Substitutions in a minibinder against a bacterial thioesterase domain

The target was a bacterial thioesterase domain-containing protein, and the starting design was a 78-residue minibinder. All structures and binding effects described here were computed, not measured.

Target sequence: MPSEYKLRRRVQFYETDVAGIVHFSWFFRYMEEAEHALWREAGLSIHPPESDIGWPRVAASCDFHGALRFEDEFDVSIRVEAVTRKTIRYACLLTRGDTKIATGSLTIACVRKRPNQSMESIEIPADIAARFQVSSHE

Starting design: GRRRVIPRVPNDDPGNMFPPLERLNVIIPPDAFVSIEIRLDFDGDDDDAVSIVTITVDEPEDSDVEIEVPPDVEVEEQ

This is the structural model for those sequences.
Amino acid sequence: MPSEYKLRRRVQFYETDVAGIVHFSWFFRYMEEAEHALWREAGLSIHPPESDIGWPRVAASCDFHGALRFEDEFDVSIRVEAVTRKTIRYACLLTRGDTKIATGSLTIACVRKRPNQSMESIEIPADIAARFQVSSHE
Amino acid sequence: GRRRVIPRVPNDDPGNMFPPLERLNVIIPPDAFVSIEIRLDFDGDDDDAVSIVTITVDEPEDSDVEIEVPPDVEVEEQ
């Protein structure tokens, strides 16, 4: 049962703005990529075909401490910080070598999706919840 | 002091997706301190979700942080 994952990335040119610095929106995408990798490590797809279960992001945050530029190599570390009846919260750390670049948090909620209807908040299926172990430390 | 901008960004695909954050032009220089918090808000009884994006610049008086919000995106007054 995985509680954490570390994703290695290299900044691509299309992720940078006219200043040559990664646009802030990509930090959230890097964290999402790490989340999807953590799910794959648990033997799951976060969006399997034909599933009526969804995982909207209900909260996310990022504190920016340093910049990333084209060709920088960096790590995205993600860990499961909490699992409730209906939500999963992660803590993320982005580093370039020994330099802290950003810290972040993601929270997703479990919903049932229906055509032409509002999504219904539901409890996390037990077989999914069992695939994650909470890590409260680095 | 502290500068805060709070766009309310429509989230057309709230299932597993962030809102289209690239619609916000936010340029964060290397020496700036910025915190961005995103919270999903489900409006009433409709299918339309809104993401509340709180951009906080904790920068002294001469910050070079650029924030431009499209005119069709509502910005919450503090």
């Amino acid at each position: 049962m995985p509680s954490e994952y570390k994703l290695r990335r290299r900044v691509q040119f299309y992720e940078t703005d006219v200043a040559g610095i990664v646009h802030f929106s990509w930090f959230f995408r890097y964290m999402e990529e790490a989340e999807h990798a953590l799910w794959r490590e648990a033997g799951l797809s976060i969006h399997p075909p034909e599933s009526d279960i969804g995982w909207p992001r209900v909260a996310a945050s990022c504190d920016f401490h340093g910049a990333l530029r084209f060709e920088d190599e960096f790590d995205v570390s993600i860990r499961v910080e909490a699992v409730t009846r209906k939500t999963i919260r992660y803590a993320c750390l982005l580093t370039r070598g020994d330099t802290k670049i950003a810290t972040g948090s993601l929270t997703i909620a479990c919903v049932r999706k229906r055509p032409n209807q509002s999504m219904e908040s539901i409890e996390i299926p037990a077989d999914i919840a069992a695939r994650f172990q909470v890590s409260s430390h680095e | 002091g502290r500068r805060r901008v709070i766009p309310r960004v429509p989230n057309d695909d709230p299932g597993n997706m962030f809102p289209p954050l690239e619609r916000l032009n936010v340029i964060i220089p290397p020496d700036a301190f910025v915190s961005i918090e995103i919270r999903l808000d489900f409006d009433g009884d409709d299918d339309d979700a809104v993401s509340i994006v709180t951009i906080t610049v904790d920068e002294p008086e001469d910050s070079d942080v650029e924030i431009e919000v499209p005119p069709d995106v509502e910005v919450e007054e503090q």

The binder's third strand lay along a target strand, with Val34, Ile36, Ile38 and Leu40 making backbone hydrogen bonds to target Phe64, Cys62, Ala60 and Val58, respectively. Binder Phe18, Leu21, Leu24, Val26, Ile28, Ile36 and Ile38 covered an aromatic patch formed by target Phe24, Phe28 and Phe64. Polar contacts included a salt bridge from binder Glu22 to target Arg29 and a hydrogen bond from binder Ser35 to target Asp63. Each mutant was made from the running best, initially this design, and every substitution was in the binder.

Mutant 1. Leu21 was changed to Val and Leu24 to Phe. Leu21, in the first helix, had rested on target Phe24, Ser25 and Phe28, while Leu24, in the following loop, touched target Phe24 and made a backbone hydrogen bond with His23. Predicted affinity fell sharply relative to the running best. No reliable placement on the target emerged. Valine may have been too short to reach the patch, or phenylalanine too bulky beside it.

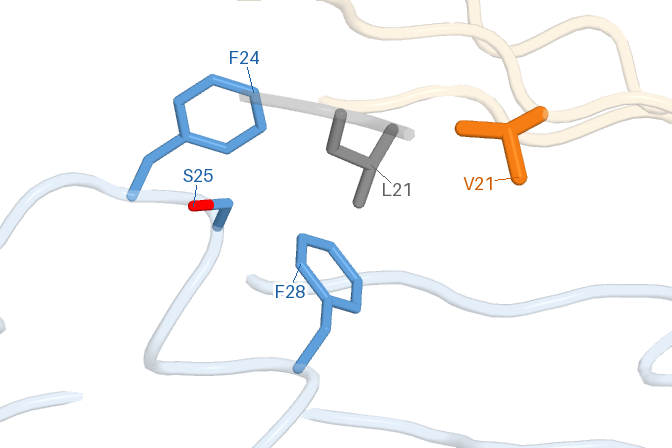
Leu21 to Val, overlaid on the earlier pose, with the old side chain gray, the new one orange and target Phe24, Ser25 and Phe28 blue. Here and below, any dashes link polar atoms that lie close in one sampled model; some don't hold up in repeat predictions, and the text doesn't count them.

Mutant 2. Pro14 became Arg and Glu22 became Thr. Pro14, in a loop, had grazed target Pro56, Arg57 and Met119, and Glu22 had paired with target Arg29. Modelled engagement of the target waned greatly, and the binder's position became uncertain. Threonine cannot form the salt bridge, and a new arginine near target Arg57 may have added repulsion.

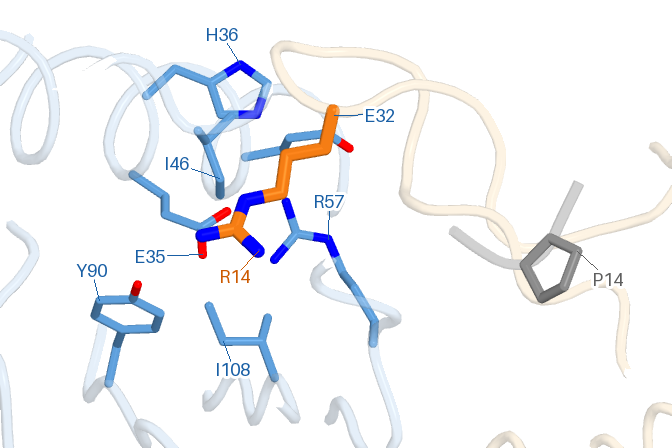
Pro14 to Arg, overlaid on the earlier pose, near target Glu32, Glu35, His36 and Arg57.

Mutant 3. Ala32 went to Lys and Arg39 to Gln. Ala32, in a loop, had brushed target Phe64, and Arg39, in the third strand, had brushed target Val58 and Ala59. Under these substitutions, computed affinity moved far downward, with no dependable model of the complex. Such marginal contacts did not explain the loss.

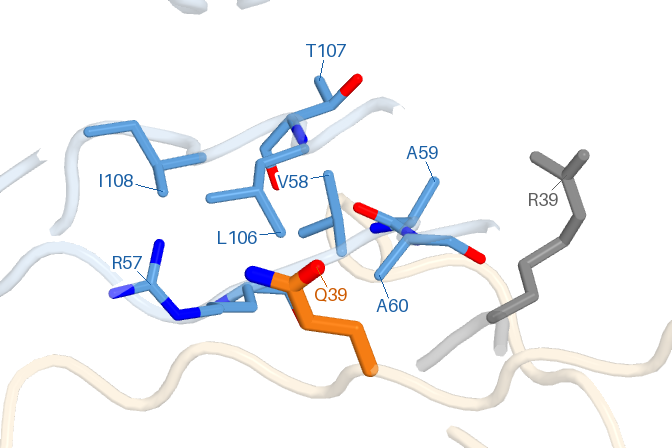
Arg39 to Gln, overlaid on the earlier pose, beside target Arg57, Val58, Ala59 and Ala60.

Mutant 4. Phe18 was replaced by Asp and Ile38 by Ala. Phe18, in the first helix, had lain against target Phe28, Arg57 and Ala60, and the Ile38 side chain also met Phe28. In predicted binding, the mutant was far inferior to the running best. It could not be placed with confidence. Both substitutions probably uncovered target Phe28, and aspartate would have brought a charge into largely nonpolar surroundings.

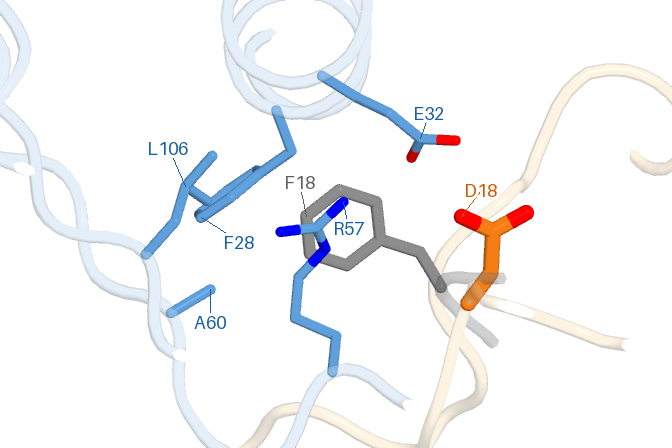
Phe18 to Asp, with target Phe28, Glu32, Arg57, Ala60 and Leu106.

Mutant 5. Gly15 was changed to Leu and Ile38 to Val. Gly15, in the loop before the first helix, had only skimmed target Pro56 and Arg57; Ile38 had touched target Phe28 and paired with the Ala60 backbone. With both introduced, the modelled complex was tighter, and this mutant became the running best. Leu15 reached target Pro56, Lys113 and Met119, while Val38 kept both contacts of the isoleucine. The added nonpolar contact at position 15 was the likelier source of the gain, though neither substitution was tested alone.

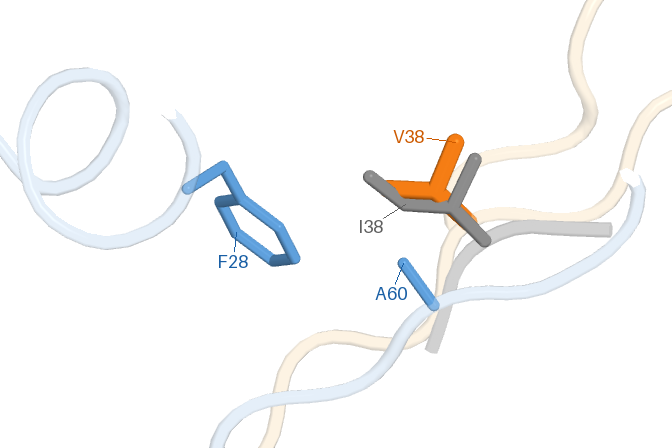
Ile38 to Val, with target Phe28 and Ala60.

Mutant 6. Asn16 became Met and Val38 became Thr. Asn16, in a loop, had no lasting target contact, whereas Val38 sat against target Phe28. The pair was predicted to leave a poorer binder than the running best. Met16 reached target His47 and binder Asp46 met target Ser118. Thr38 added a hydrogen bond to the target Ala60 backbone but lost Phe28. Since threonine is about the size of valine, the result suggested that this position needed a nonpolar surface more than another hydrogen bond.

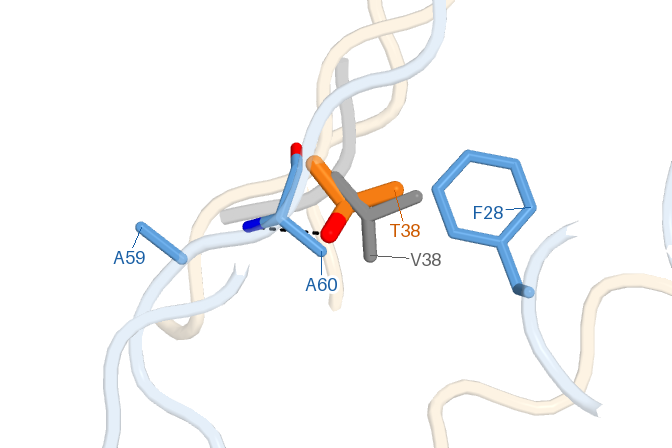
Val38 to Thr, with target Phe28, Ala59 and Ala60.

Mutant 7. Leu15 went to Val, Ile36 to Ser and Asp45 to Arg. Leu15 had contacted target Pro56, Lys113 and Met119, Ile36 had touched all three phenylalanines of the target patch, and Asp45, in a loop, had grazed target Ser118. Predicted affinity fell steeply, and no trustworthy binding geometry was found. A small polar serine at the center of the patch was a plausible cause, though the other two substitutions may have contributed.

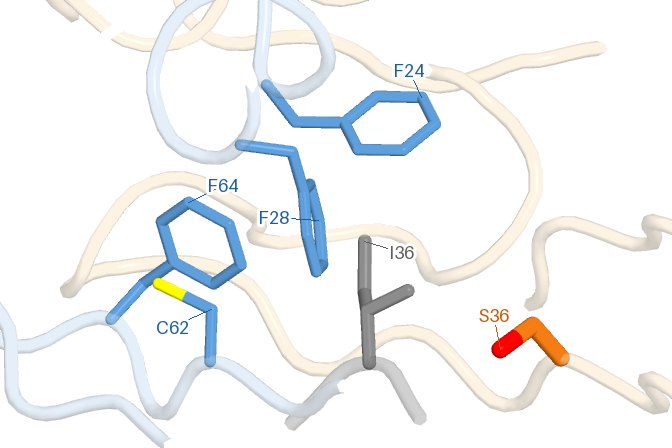
Ile36 to Ser, overlaid on the earlier pose, among target Phe24, Phe28, Cys62 and Phe64.

Mutant 8. Leu15 was replaced by Phe and Glu22 by Pro. Leu15 had lain against target Pro56, Lys113 and Met119, and Glu22 had formed the salt bridge to target Arg29. Computed engagement of the target waned markedly. Phe15 retained only Lys113, and Pro22 made no persistent contact. The ring apparently fitted less well than leucine, while proline removed the charge and may have distorted the helix.

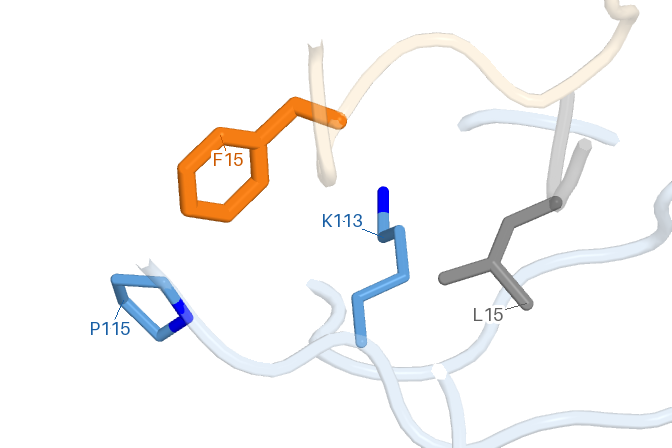
Leu15 to Phe, with the old binder overlaid on the new pose, near target Lys113 and Pro115.

Mutant 9. Ile28 was changed to Ser and Ile36 to Ala. Ile28, in a loop, had covered target Phe64, and Ile36 had spanned target Phe24, Phe28 and Phe64. Modelled affinity moved a long way downward. Ser28 lost its contact, and Ala36 kept Phe28, Phe64 and the Cys62 backbone bond but no longer reached Phe24. Binder Pro14 gained target Met119, while binder Pro30, Leu40 and Phe42 lost side-chain contacts. Backbone pairing apparently could not make up for thinner coverage of the patch.

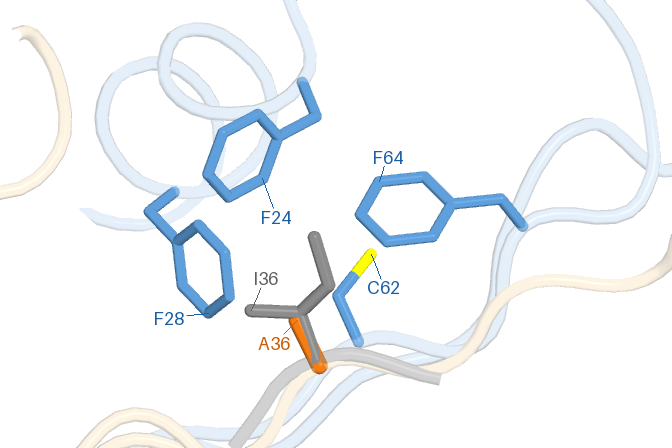
Ile36 to Ala, with target Phe24, Phe28, Cys62 and Phe64.

Mutant 10. Leu15 became Asn, Phe18 became Asp and Ile36 became Tyr. Leu15 had met target Pro56, Lys113 and Met119; Phe18 had met target Phe28, Glu32, Arg57 and Ala60; and Ile36 had filled the middle of the aromatic patch. For binding, the mutant was predicted to be far inferior to the running best. Its placement was unresolved. Two nonpolar contacts had turned polar, Asp18 may have repelled target Glu32, and tyrosine may have crowded the patch.

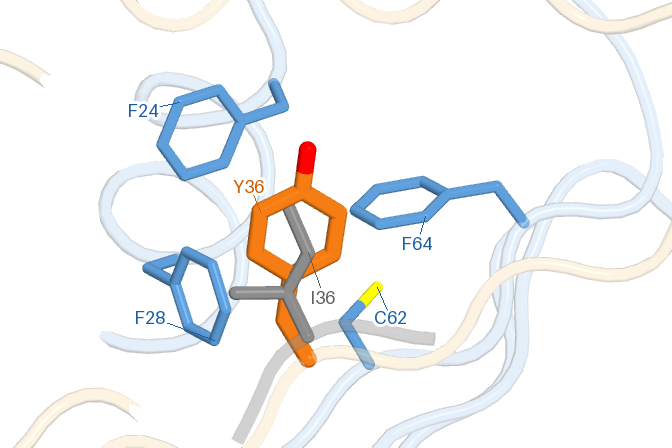
Ile36 to Tyr, among target Phe24, Phe28, Cys62 and Phe64.

Mutant 11. Pro29 went to Ile, Ser35 to Trp and Asp45 to Ser. Pro29, in a loop, had no regular target contact, Ser35 had hydrogen-bonded to target Asp63, and Asp45 had skimmed target Ser118. With these introduced, the computed complex was weaker. Trp35 lay over target Ser61 and Asp63 without the hydrogen bond, while positions 29 and 45 stayed peripheral. Elsewhere, contacts were both gained, including binder Phe18 with target Leu106, and lost. A small hydroxyl group may suit the aspartate better than a large ring.

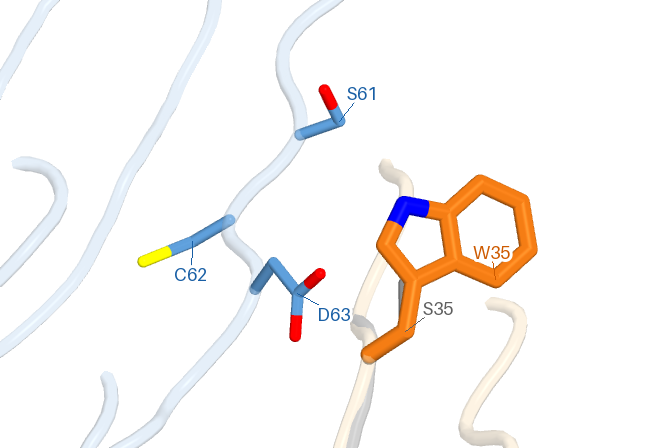
Ser35 to Trp, with target Ser61, Cys62 and Asp63.

Mutant 12. Val26 was replaced by Thr, Ile28 by Trp and Ile36 by Tyr. Val26, in the second strand, had touched target Phe24, Ile28 had touched Phe64, and Ile36 had touched both as well as Phe28. These substitutions were predicted to leave a much poorer binder, and no convincing complex was obtained. Two large rings probably overfilled space suited to isoleucine, while threonine put a hydroxyl beside target Phe24.

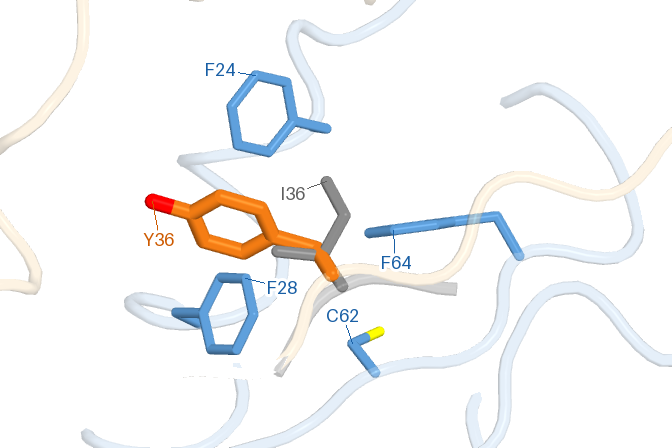
Ile36 to Tyr, shown against target Phe24, Phe28, Cys62 and Phe64.

Mutant 13. Asn25 was changed to Glu, Phe33 to Arg and Ser51 to Val. Asn25, in the second strand, had brushed target His23; Phe33, in the third, now only brushed target Phe64; and Ser51, in the fourth, had no sustained contact. Predicted affinity rose, and the mutant became the running best. Arg33 hydrogen-bonded to target His65, while Glu25 remained marginal and Val51 made no contact. Binder Met17 gained target Val58 and Ala59, and Pro14 gained target Met119, as Leu40 and Phe42 lost side-chain contacts. The new hydrogen bond may have helped, but its share could not be separated from these shifts.

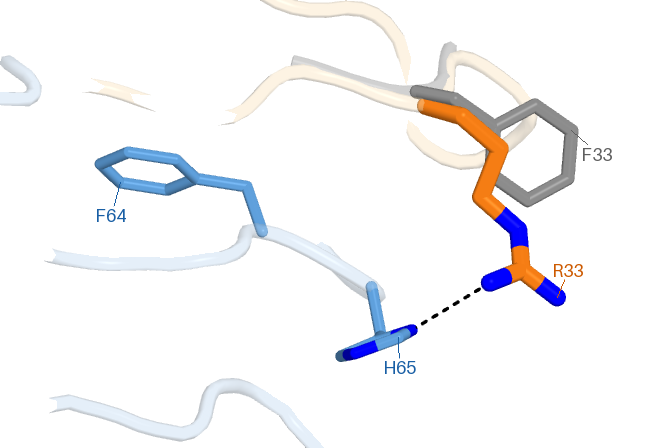
Phe33 to Arg, with target Phe64 and His65.

Mutant 14. Leu21 became Thr and Leu24 became Ile. Both had rested on target Phe24, with Leu21 also touching Ser25 and Phe28, and Leu24 making a backbone bond with His23. Modelled engagement waned severely, leaving no credible bound arrangement. As in mutant 1, a shorter, beta-branched residue at position 21 accompanied a substitution at 24. Leucine's reach and shape probably mattered at one or both sites.

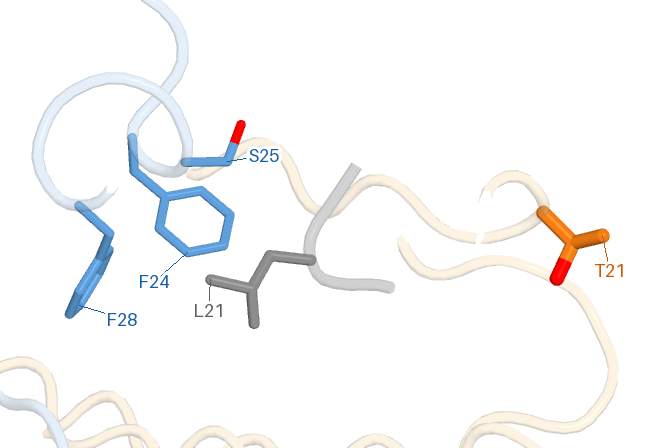
Leu21 to Thr, overlaid on the earlier pose, beside target Phe24, Ser25 and Phe28.

Mutant 15. Met17 went to Pro and Pro20 to Ala, both in the first helix. Met17 had lain along target Arg57, Val58 and Ala59, while Pro20 had no stable contact. Under this pair, computed affinity moved upward, and the mutant became the running best. Pro17 kept only Arg57 and Ala20 remained off the target, but binder Leu15 gained a backbone hydrogen bond with target Arg57, and binder Asn16 gained a hydrogen bond to target Glu32. Proline is well suited to the start of a helix, and moving it there may have positioned the preceding loop for these bonds.

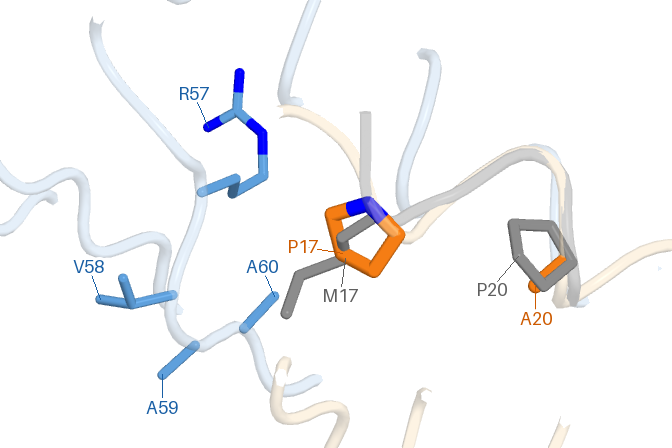
Met17 to Pro and Pro20 to Ala, with target Arg57, Val58, Ala59 and Ala60.

Mutant 16. Glu66 was replaced by Ile and Val75 by Ser. They sat in the fifth and sixth strands, neither in steady contact with the target. In predicted binding, the mutant was far inferior to the running best and could not be docked reliably. Interface contacts offered no explanation, although the binder's own fold may have been disturbed.

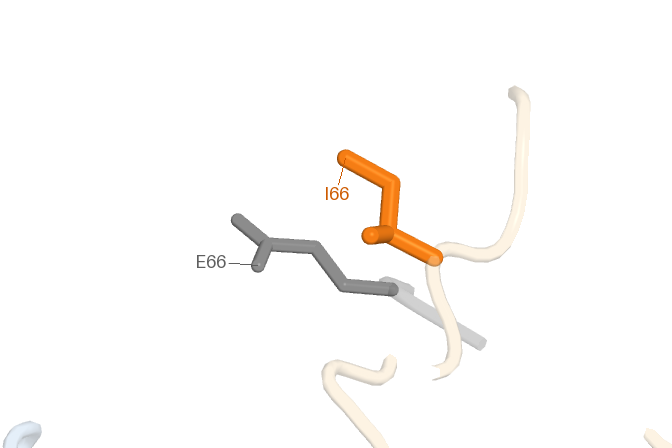
Glu66 to Ile, overlaid on the earlier pose, with no target residue close enough to be drawn.

Mutant 17. Pro19 was changed to Asp and Glu37 to Asp. Pro19, in the first helix, had grazed target Arg29, and Glu37, in the third strand, had grazed target Ala60 and Ser61. With both introduced, the modelled complex was about as tight as before, and the running best was retained. Asp19 formed a salt bridge with Arg29, while Asp37 stayed marginal. A second acidic partner for an arginine already paired with binder Glu22 may have had little to add.

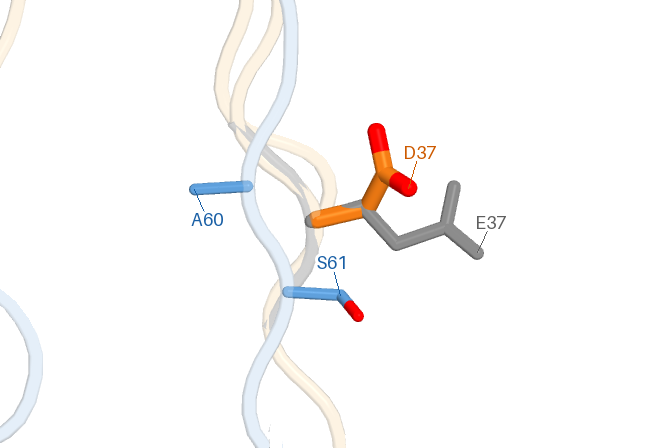
Glu37 to Asp, with target Ala60 and Ser61.

Mutant 18. Pro19, at the fringe of target Arg29, again became Asp, and Asp31, a loop residue without consistent target contact, became Gly. Against the running best, the pair was predicted to leave binding essentially unchanged, and it was not carried forward. Asp19 again bridged to Arg29, and Gly31 made no contact. Seeing this in two mutants suggested that the extra salt bridge brought little net benefit.

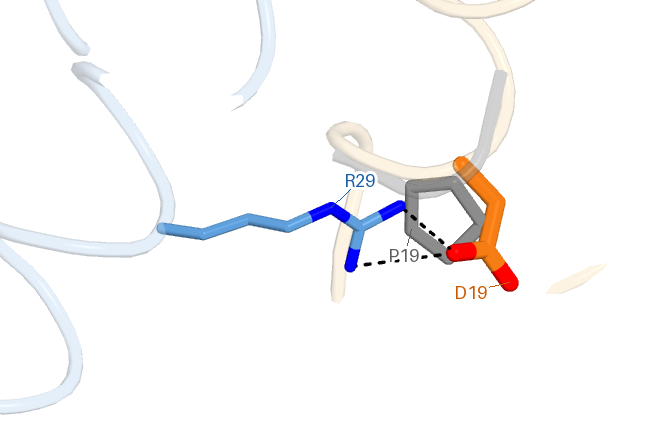
Pro19 to Asp, with target Arg29.

The best design overall was mutant 15, predicted to bind far better than the start and with a confidently modelled interface. It carried Gly15 to Leu, Met17 to Pro, Pro20 to Ala, Asn25 to Glu, Phe33 to Arg, Ile38 to Val and Ser51 to Val.

Final design: GRRRVIPRVPNDDPLNPFPALERLEVIIPPDARVSIEVRLDFDGDDDDAVVIVTITVDEPEDSDVEIEVPPDVEVEEQ

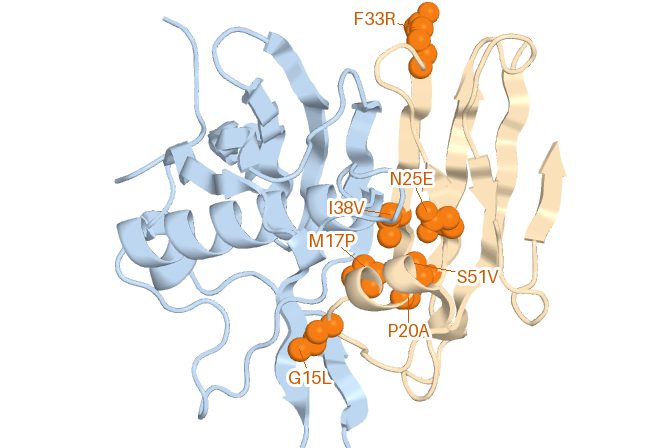
The whole final complex, with the target pale blue, the binder pale orange and side chains that differ from the start as orange spheres.

Because substitutions always came in groups, the preferences at single positions remained inferences. The predictions favored a binder strand paired with the target backbone through Val34, Ile36, Val38 and Leu40, together with close nonpolar coverage of target Phe24, Phe28 and Phe64. That coverage came from phenylalanine at binder position 18, leucines at 21 and 24, valine at 26, isoleucines at 28 and 36, and valine or isoleucine at 38.

Around this core, the predictions favored Leu15 against target Pro56 and Met119, with its backbone bonded to Arg57, and Pro17 at the start of the helix. The preferred polar pairs were binder Asn16 with target Glu32, Glu22 with Arg29, and Ser35 with Asp63. Arg33 and Glu25 were less certain assets: the bond from Arg33 to target His65 was not among the final contacts, and Glu25 lay near the like charge of target Asp17.

A second acid for target Arg29 offered no predicted gain. The predictions disfavored polar or charged groups on the aromatic patch, either much smaller or bulkier residues at binder position 36, loss of the Glu22 salt bridge, and the assumption that residues away from the target can be changed freely.